Swaps in an antibody Fv against an Actinomycetes alpha/beta hydrolase

Target: TLYFGESLGSGVVAALQARHPPAGMVLRSPFTELADVGAHHYPWLPVRALLRDRYPVLEHLRTSDVPVTVIYGDRDSVVPSVLSARVADQSPSLAERVVLAGADHNDPVMFGPRVAAAVARLAHRVG

Starting heavy (HC) and light (LC) chains, each numbered sequentially: VH: EVQLVESGAEVVKPGASVKMSCKASGYTSDAVRMHWIKQTPGQGLEWIGAIFPFNDYTSYTQKFKVKATLTSDKSSSTAYMQLSSLTSEDSAVYFCARPSYPERYGFDYWGQGTSVTVSS VL: DIVMTQSPASLTVSLGQRATISCRASKSLDQVGVNLLHWYQQRPGQPPKLLIYLASNLQSGVPARFNGSGSGTDFTLNIHPVEEEDAATYYCQHTSALLSTFGSGTKLEIK

The predicted pose of the binder on its target:
């Protein structure tokens, strides 16, 4: 079983894998935690005090043994690519990092064959 | 059948280094971490550290961060542990171990152990 | 670092009775409702054998007389009824992707 989560869905997958671990997971355009995305877009607001739901992706991944593939575009204007890169950098169970050059959050390449191939590669390696 | 076969017993002098191996067979080894455990008669089991072959990420108990170095060779399905600057306190049996699948975490496969004796 | 404390250090139990072994962790082992705690049996001259994973799940091939329970920081291994083959040392263990710690061990003797 593989889990796939994109953007905010990566927060759901990261939390779910801790309780019901899969054989592997793929996170597309993940963030470290939701507050970091908010702070990037609204630096003048105390985002951490205002957010109800934290979605702490990196916190969950740091202790997880579940192999994870991280996919992101390096021109993502919604989830800053530095956050997705940090998720990959700090995941002890990172299986693969796939950076789609020039891609923004919703560009067609983010839904194309390179993403499908990355999912297939992980599926074969974890069984 | 999954097997972990460790290298043979070592008798070494204080101050030297030793490198032991753990060869895995019967599964794809890069999907799970390989763990190393020290056992001395009075101390029970001590977790040393682990290596994840997918990305060579290593983690160690603080006590062993300088003492031990973990590496892996994916082409031969073999994990290695090197112990440096040996003293009599390093005399022990060293196990490699792993889970069947990452989602279970418990170590259900163990090597037979490598005995290291540090003698003057 | 998590400290794992087992009690008692040794235990002598009559055949057919109940053996109770305790493991306490210095911080909660609960990760979103899953307790990352495992139990092992080790007979002399052999590597440890996994008995129970994730606090309460019985490993394949382990007799039902072994039972794990507990959560958070306090965990228990029960063996009932105790049989001669159960004479061994028992260890609890915490695991994560970053670190692992074994308890100090409990030696079970049968009289």
């Amino acid at each position: 079983t593989l889990y796939f989560g994109e953007s905010l869905g990566s927060g759901v997958v990261a939390a779910l894998q801790a309780r019901h671990p899969p054989a592997g997971m793929v996170l597309r355009s993940p963030f470290t935690e939701l507050a970091d995305v908010g702070a990037h877009h609204y630096p003048w607001l105390p985002v951490r005090a205002l957010l109800r739901d934290r979605y702490p992706v990196l916190e969950h991944l740091r202790t997880s043994d579940v192999p994870v593939t991280v996919i992101y575009g390096d021109r993502d204007s919604v989830v800053p690519s530095v956050l997705s890169a940090r998720v990959a950098d700090q995941s002890p169970s990172l299986a693969e990092r796939v950076v789609l050059a020039g891609a923004d959050h919703n560009d067609p390449v983010m839904f194309g064959p390179r993403v499908a191939a990355a999912v297939a590669r992980l599926a074969h390696r974890v069984g | 059948e999954v097997q972990l076969v460790e290298s043979g017993a070592e008798v070494v002098k204080p101050g030297a280094s030793v490198k032991m191996s753990c060869k895995a067979s019967g599964y794809t080894s890069d999907a799970v971490r390989m763990h190393w455990i020290k056992q001395t008669p009075g101390q029970g089991l001590e977790w040393i550290g682990a290596i994840f072959p997918f990305n060579d990420y290593t983690s160690y108990t603080q006590k062993f961060k300088v003492k031990a170095t973990l590496t892996s060779d994916k082409s031969s399905s073999t994990a290695y542990m090197q112990l440096s600057s040996l003293t009599s306190e390093d005399s022990a049996v060293y196990f490699c171990a792993r889970p069947s699948y990452p989602e279970r975490y418990g170590f259900d496969y163990w090597g037979q152990g490598t005995s290291v004796t540090v003698s003057s | 670092d998590i400290v794992m404390t087992q009690s008692p250090a040794s235990l002598t139990v009559s055949l057919g009775q109940r053996a109770t072994i305790s493991c306490r962790a210095s911080k909660s082992l609960d990760q979103v409702g899953v307790n990352l705690l495992h139990w092992y049996q080790q007979r002399p001259g052999q590597p440890p054998k996994l008995l129970i994973y994730l606090a309460s799940n019985l490993q394949s091939g382990v007799p039902a007389r072994f039972n794990g329970s507990g959560s958070g920081t306090d965990f228990t291994l029960n063996i009932h009824p105790v049989e001669e083959e159960d004479a061994a040392t028992y260890y609890c263990q915490h695991t994560s992707a970053l670190l692992s710690t074994f308890g100090s061990g409990t030696k079970l003797e049968i009289k």

All structures and binding outcomes here are computed predictions, untested by experiment.

Trial 1. Q: What do HC p.Asn55Ser and LC p.Gln31Asn do to the starting design? A: Predicted binding is sharply reduced. HC Asn55, in CDR-H2, hydrogen-bonds to the backbone of target Pro92 and Leu94, while LC Gln31 only grazes target Ala18. The variant has no reliable docked structure. Serine may be too short to reach that backbone, but either swap could be responsible.

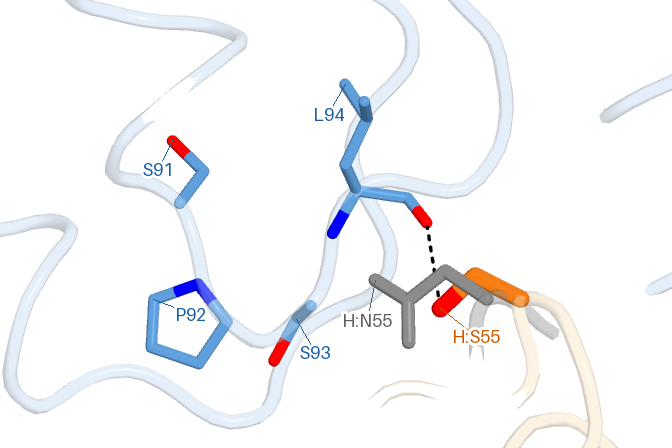
HC p.Asn55Ser near target Pro92 and Leu94, with the old side chain gray, the new one orange and target residues blue. Each close-up shows one of several predicted models, with close polar atoms joined by dashes; only those that persist from model to model count as bonds in the text.

Trial 2. Q: How does the starting design fare with HC p.Arg33Ser and HC p.Glu103Lys? A: The pair is predicted to diminish binding greatly. HC Arg33, in CDR-H1, forms a salt bridge with target Asp65 and hydrogen-bonds to target Ser93 and the Pro92 backbone. HC Glu103 rests against target Pro21. Serine lacks arginine's reach and charge, which may explain the uncertain placement, though the simultaneous charge reversal could contribute.

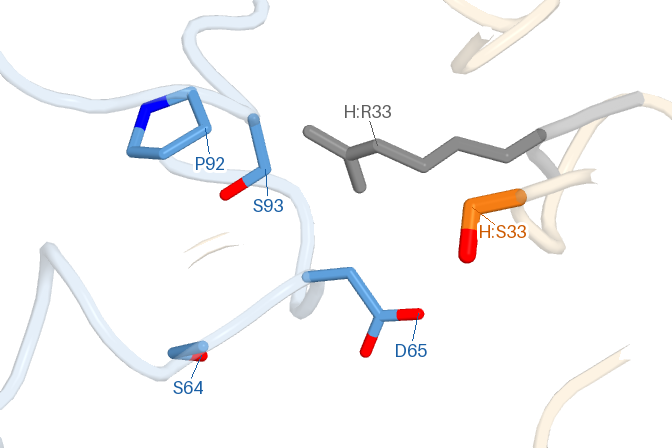
HC p.Arg33Ser near target Asp65, Pro92 and Ser93.

Trial 3. Q: What follows from HC p.Thr28Glu with LC p.Leu98Val? A: Predicted binding is much reduced. HC Thr28 only brushes target Arg125, whereas LC Leu98, in CDR-L3, lies against target Pro92. The shorter valine may lose that nonpolar contact, but the variant cannot be placed reliably and neither swap is tested alone.

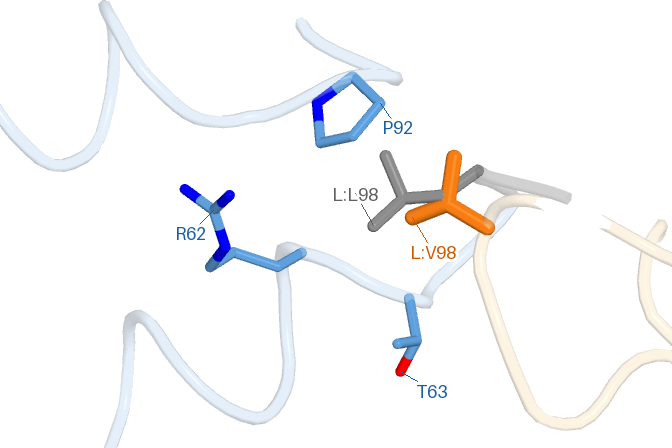
LC p.Leu98Val, overlaid on the earlier pose, near target Arg62, Thr63 and Pro92.

Trial 4. Q: What is the effect of LC p.Ser96Ala in CDR-L3? A: It is predicted to diminish binding severely, leaving no dependable model of the complex. LC Ser96 has no persistent target contact, so the contacts do not explain this. Its hydroxyl might help shape the loop.

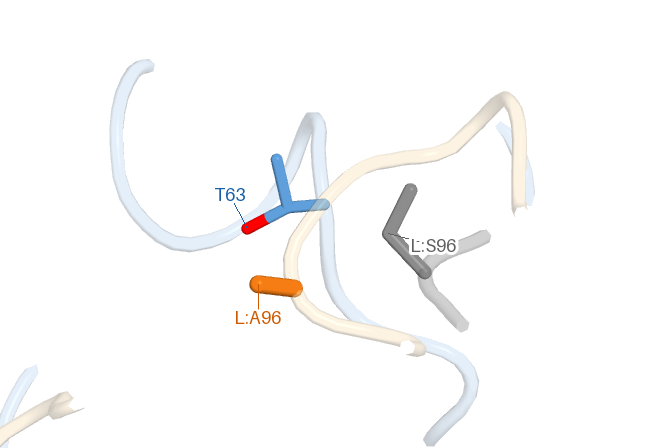
LC p.Ser96Ala, overlaid on the earlier pose, near target Thr63.

Trial 5. Q: How do HC p.Asn55Leu and LC p.Gly33Thr compare with the start? A: Predicted binding is greatly reduced, and the docking is uncertain. Leucine approaches asparagine in size but cannot make HC Asn55's side-chain hydrogen bonds to the target backbone. LC Gly33 scarcely meets target Arg19, yet threonine could restrict the shape of CDR-L1. Either change might account for the loss.

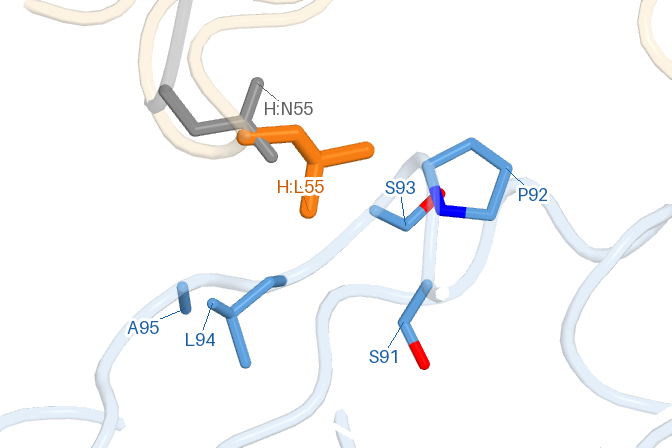
HC p.Asn55Leu, overlaid on the earlier pose, near target Pro92, Leu94 and Ala95.

Trial 6. Q: What happens when HC p.Phe54Tyr accompanies LC p.Ser96Ala? A: Together they are predicted to diminish binding sharply. HC Phe54, in CDR-H2, nestles against target Pro67, Ala95 and Arg125, and the variant has no trustworthy placement. Since the LC swap causes a large drop alone, this trial says little about tyrosine.

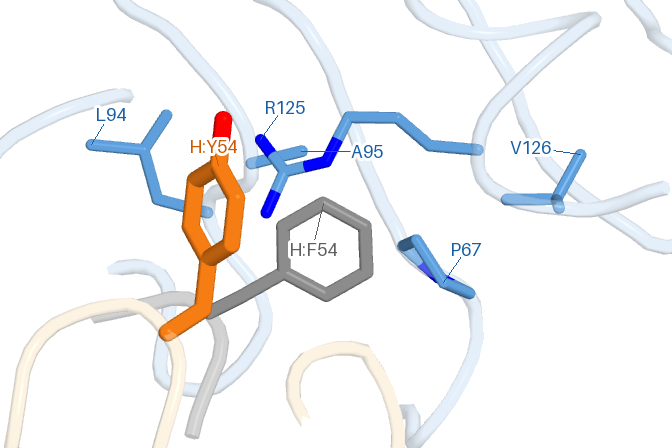
HC p.Phe54Tyr, overlaid on the earlier pose, near target Pro67, Ala95 and Arg125.

Trial 7. Q: What does HC p.Phe54Tyr do by itself? A: Predicted binding is heavily reduced, with no settled docking. The only addition is a hydroxyl on the ring. The patch formed by target Pro67, Ala95 and Arg125 may lack room for it, or bury it without a suitable hydrogen-bond partner. The starting design remains the running best.

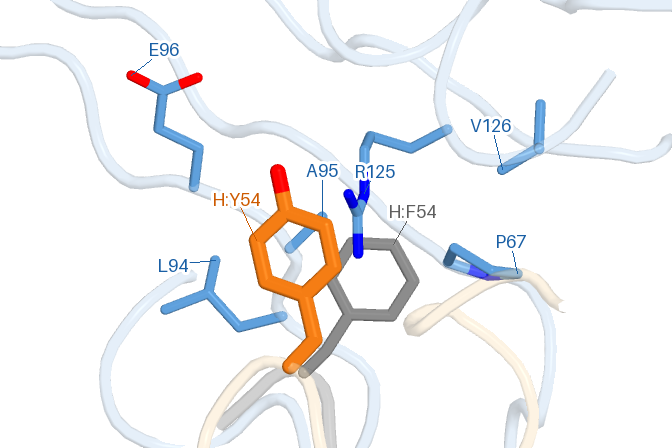
HC p.Phe54Tyr near target Pro67, Ala95, Arg125 and Val126.

Trial 8. Q: What comes of LC p.Gln31Lys with LC p.Ser96Asp? A: Predicted binding is improved. LC Asp96 settles against target Thr63, where serine had no lasting contact. LC position 31 trades a glancing touch on target Ala18 for one on Thr63, and HC Phe54 gains contact with target Val126. The new CDR-L3 packing is a plausible cause, although the swaps cannot be credited separately. Both are carried forward in the new running best.

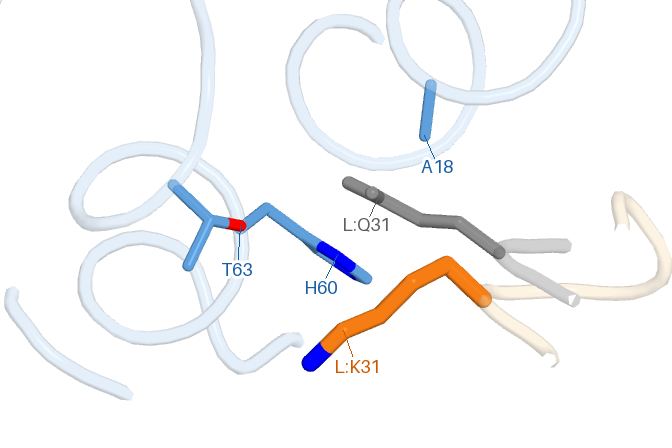
LC p.Gln31Lys near target Ala18, His60 and Thr63.

Trial 9. Q: How does this running best respond to HC p.Phe54Tyr and HC p.Arg104Leu? A: The combination is predicted to diminish binding greatly, and its placement is unresolved. HC Arg104, in CDR-H3, hydrogen-bonds to the backbone of target Pro22 and Asp65 and leans on Asp65. Leucine's side chain cannot donate those bonds, but the tyrosine that was costly in trial 7 could also explain the drop.

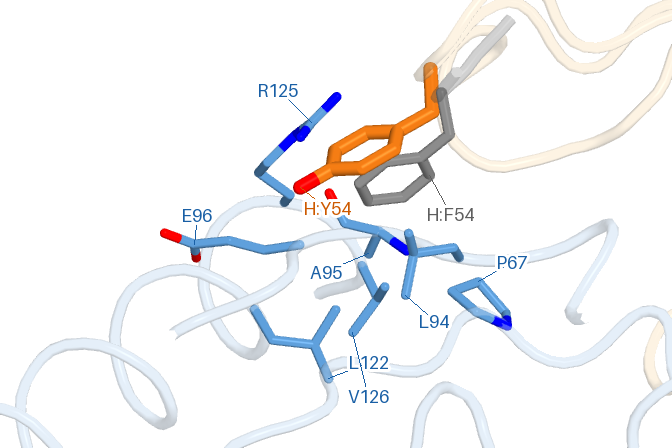
HC p.Phe54Tyr, overlaid on the earlier pose, near target Pro67, Ala95, Arg125 and Val126.

Trial 10. Q: What do HC p.Asp30Arg and HC p.Arg104Tyr bring? A: Predicted binding is steeply reduced. HC Asp30, in CDR-H1, forms a salt bridge with target Arg125, so arginine there could turn attraction into repulsion. At HC position 104, tyrosine replaces a flexible, positive hydrogen-bond donor with a neutral ring. No reliable complex emerges to distinguish these explanations.

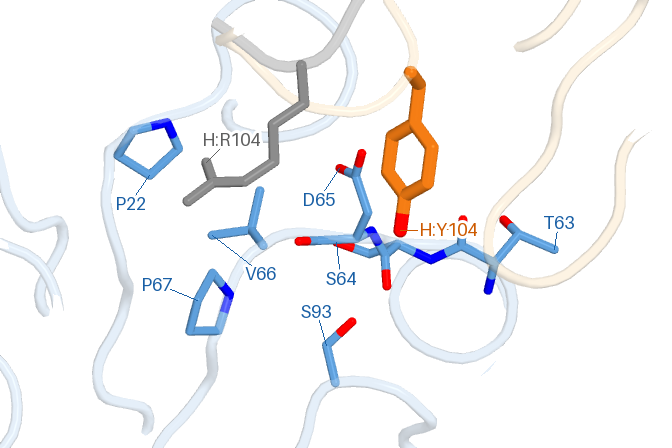
HC p.Arg104Tyr, overlaid on the earlier pose, near target Pro22, Asp65 and Pro67.

Trial 11. Q: What is the result of HC p.Tyr101Ser with LC p.Asp96Thr? A: Predicted binding is reduced. HC Tyr101, in CDR-H3, hydrogen-bonds to the backbone of target Val126, which serine seems too short to reach. LC Thr96 loses aspartate's contact with target Thr63. HC Phe54 also parts from Val126, and LC Ala97 loses its backbone hydrogen bond with Thr63 and its packing on target Asp65. HC Arg33 regains its starting salt bridge with Asp65, apparently too little to compensate.

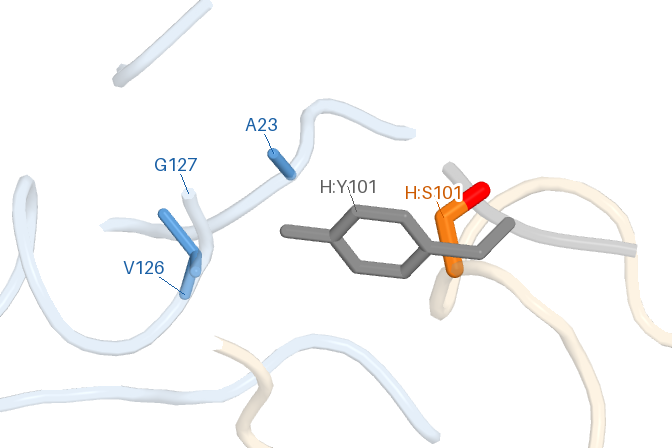
HC p.Tyr101Ser near target Ala23, Val126 and Gly127.

Trial 12. Q: How does the running best fare with HC p.Arg33Lys? A: This swap is predicted to diminish binding drastically, and the docking becomes uncertain. HC Arg33 hydrogen-bonds to target Ser93 and the Pro92 backbone. Lysine keeps the charge, so the longer reach and flat, multi-donor guanidinium group of arginine probably matter.

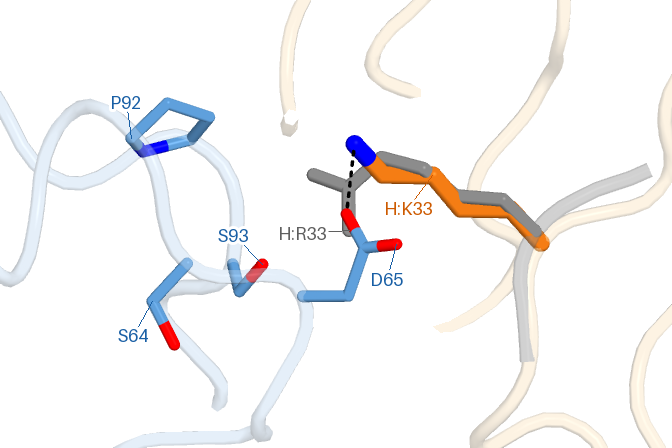
HC p.Arg33Lys near target Asp65, Pro92 and Ser93.

Trial 13. Q: What does LC p.Asp96Thr do alone? A: Predicted binding is strongly reduced, with no credible placement. Branched threonine may fit beside target Thr63 less well than aspartate or serine. The drop is larger than in trial 11, which includes the same swap, and the contacts do not explain that difference.

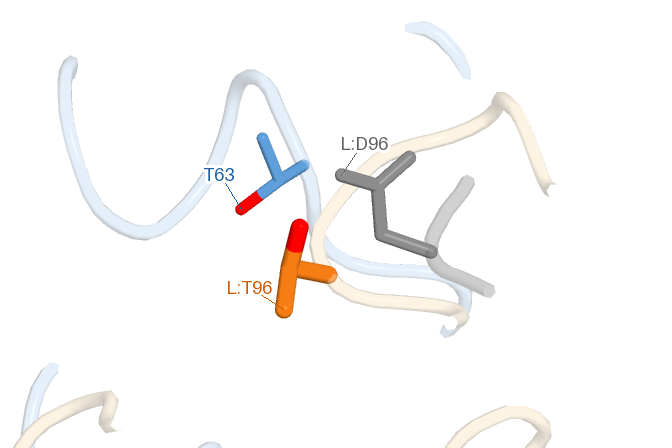
LC p.Asp96Thr, overlaid on the earlier pose, near target Thr63.

Trial 14. Q: What is the outcome of HC p.Arg104Glu? A: It is predicted to diminish binding markedly, leaving the complex poorly defined. Glutamate's side chain cannot donate hydrogen bonds to the backbone of target Pro22 and Asp65, and it brings negative charge toward that aspartate. This single swap suggests the site favors a positive donor, consistent with the leucine and tyrosine trials.

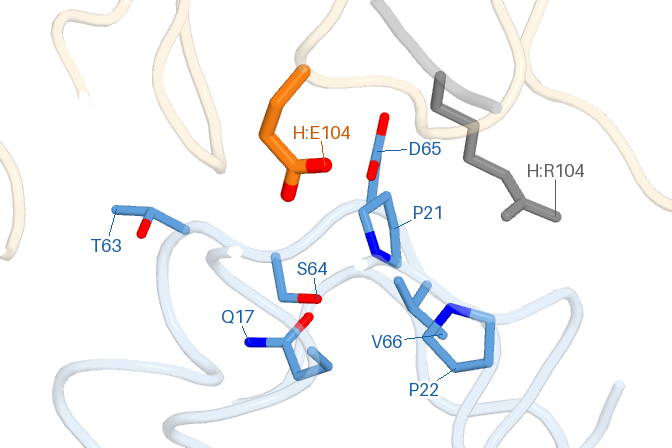
HC p.Arg104Glu, overlaid on the earlier pose, near target Pro22 and Asp65.

Trial 15. Q: What follows from HC p.Arg33Gly? A: Predicted binding is severely reduced, and no dependable docking results. Glycine removes the side chain that reaches target Pro92 and Ser93 and may loosen CDR-H1. Like serine and lysine, it presumably cannot reproduce arginine's hydrogen bonding.

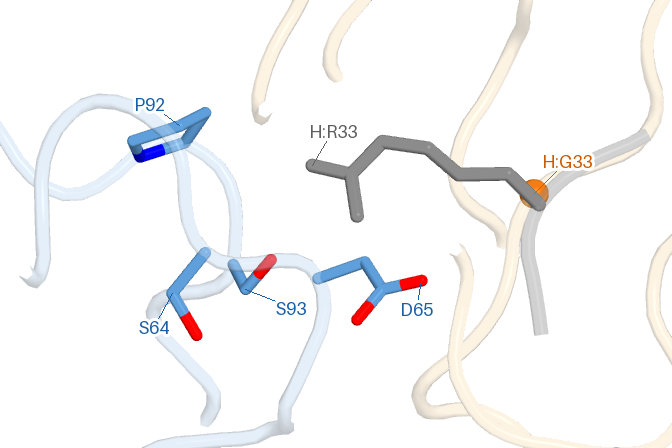
HC p.Arg33Gly, overlaid on the earlier pose, near target Asp65, Pro92 and Ser93.

Trial 16. Q: What do HC p.Asn55Thr and HC p.Arg104Leu do together? A: They are predicted to diminish binding greatly. Threonine may not match asparagine's reach to the backbone of target Pro92 and Leu94, and leucine has no donor group for target Pro22 and Asp65. The placement is uncertain, and either swap could be the cause.

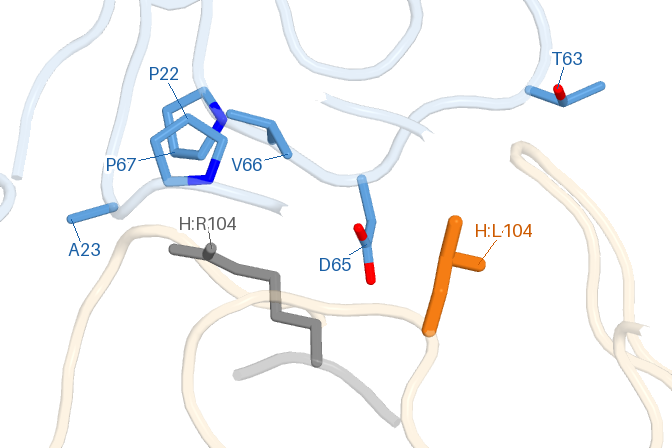
HC p.Arg104Leu, overlaid on the earlier pose, near target Pro22, Asp65 and Pro67.

Trial 17. Q: How does HC p.Asp108Ala in CDR-H3 affect the running best? A: It is predicted to boost binding and is carried forward. Neither residue has a steady target contact, and the salt bridge between HC Asp30 and target Arg125 disappears. The effect is presumably indirect, perhaps through loop shape, since HC Arg104 now forms a salt bridge with target Asp65 and hydrogen-bonds to target Gln17 and the Ala18 backbone.

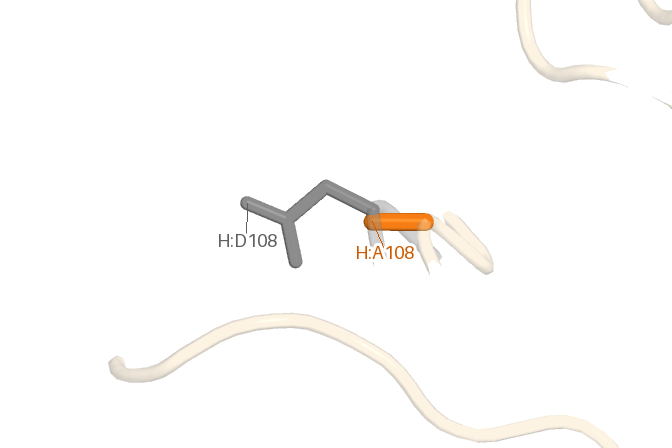
HC p.Asp108Ala, with no target residue close enough to be drawn.

The overall best design carries LC p.Gln31Lys, LC p.Ser96Asp and HC p.Asp108Ala. Its interface is modelled with confidence, and predicted binding is greatly improved over the start.

Final sequences: VH: EVQLVESGAEVVKPGASVKMSCKASGYTSDAVRMHWIKQTPGQGLEWIGAIFPFNDYTSYTQKFKVKATLTSDKSSSTAYMQLSSLTSEDSAVYFCARPSYPERYGFAYWGQGTSVTVSS VL: DIVMTQSPASLTVSLGQRATISCRASKSLDKVGVNLLHWYQQRPGQPPKLLIYLASNLQSGVPARFNGSGSGTDFTLNIHPVEEEDAATYYCQHTDALLSTFGSGTKLEIK

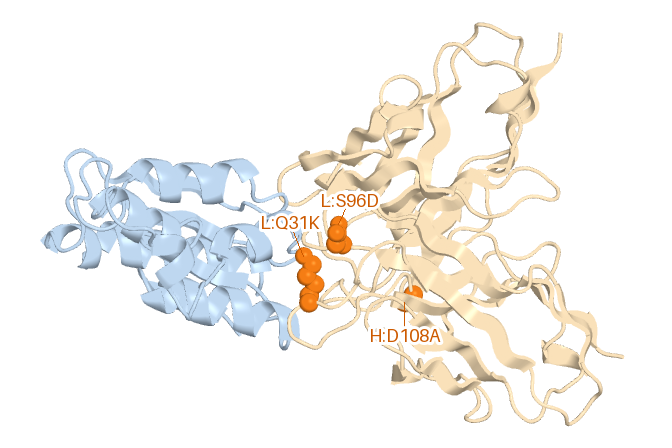
The final complex, with the target pale blue, the binder pale orange and side chains that differ from the start as orange spheres.

Against this target, the predictions favor arginine at HC 33 to hydrogen-bond with target Pro92 and Ser93, arginine at HC 104 beside target Asp65, and phenylalanine at HC 54 on the patch of target Pro67, Ala95, Arg125 and Val126. At LC 96, they favor aspartate against target Thr63, seen together with lysine at LC 31. Single swaps argue against lysine or glycine at HC 33, glutamate at HC 104, tyrosine at HC 54, and alanine or threonine at LC 96.

With evidence only from paired swaps, the predictions also favor keeping HC Asn55 and HC Tyr101 as hydrogen-bond partners for the target backbone, and LC Leu98 as a nonpolar partner for target Pro92. Away from the contacts, they prefer alanine to aspartate at HC 108, even though the salt bridge to target Arg125 is lost. Above all, they favor preserving the exact shape and hydrogen-bonding groups of the central side chains, where even a conservative swap can be costly.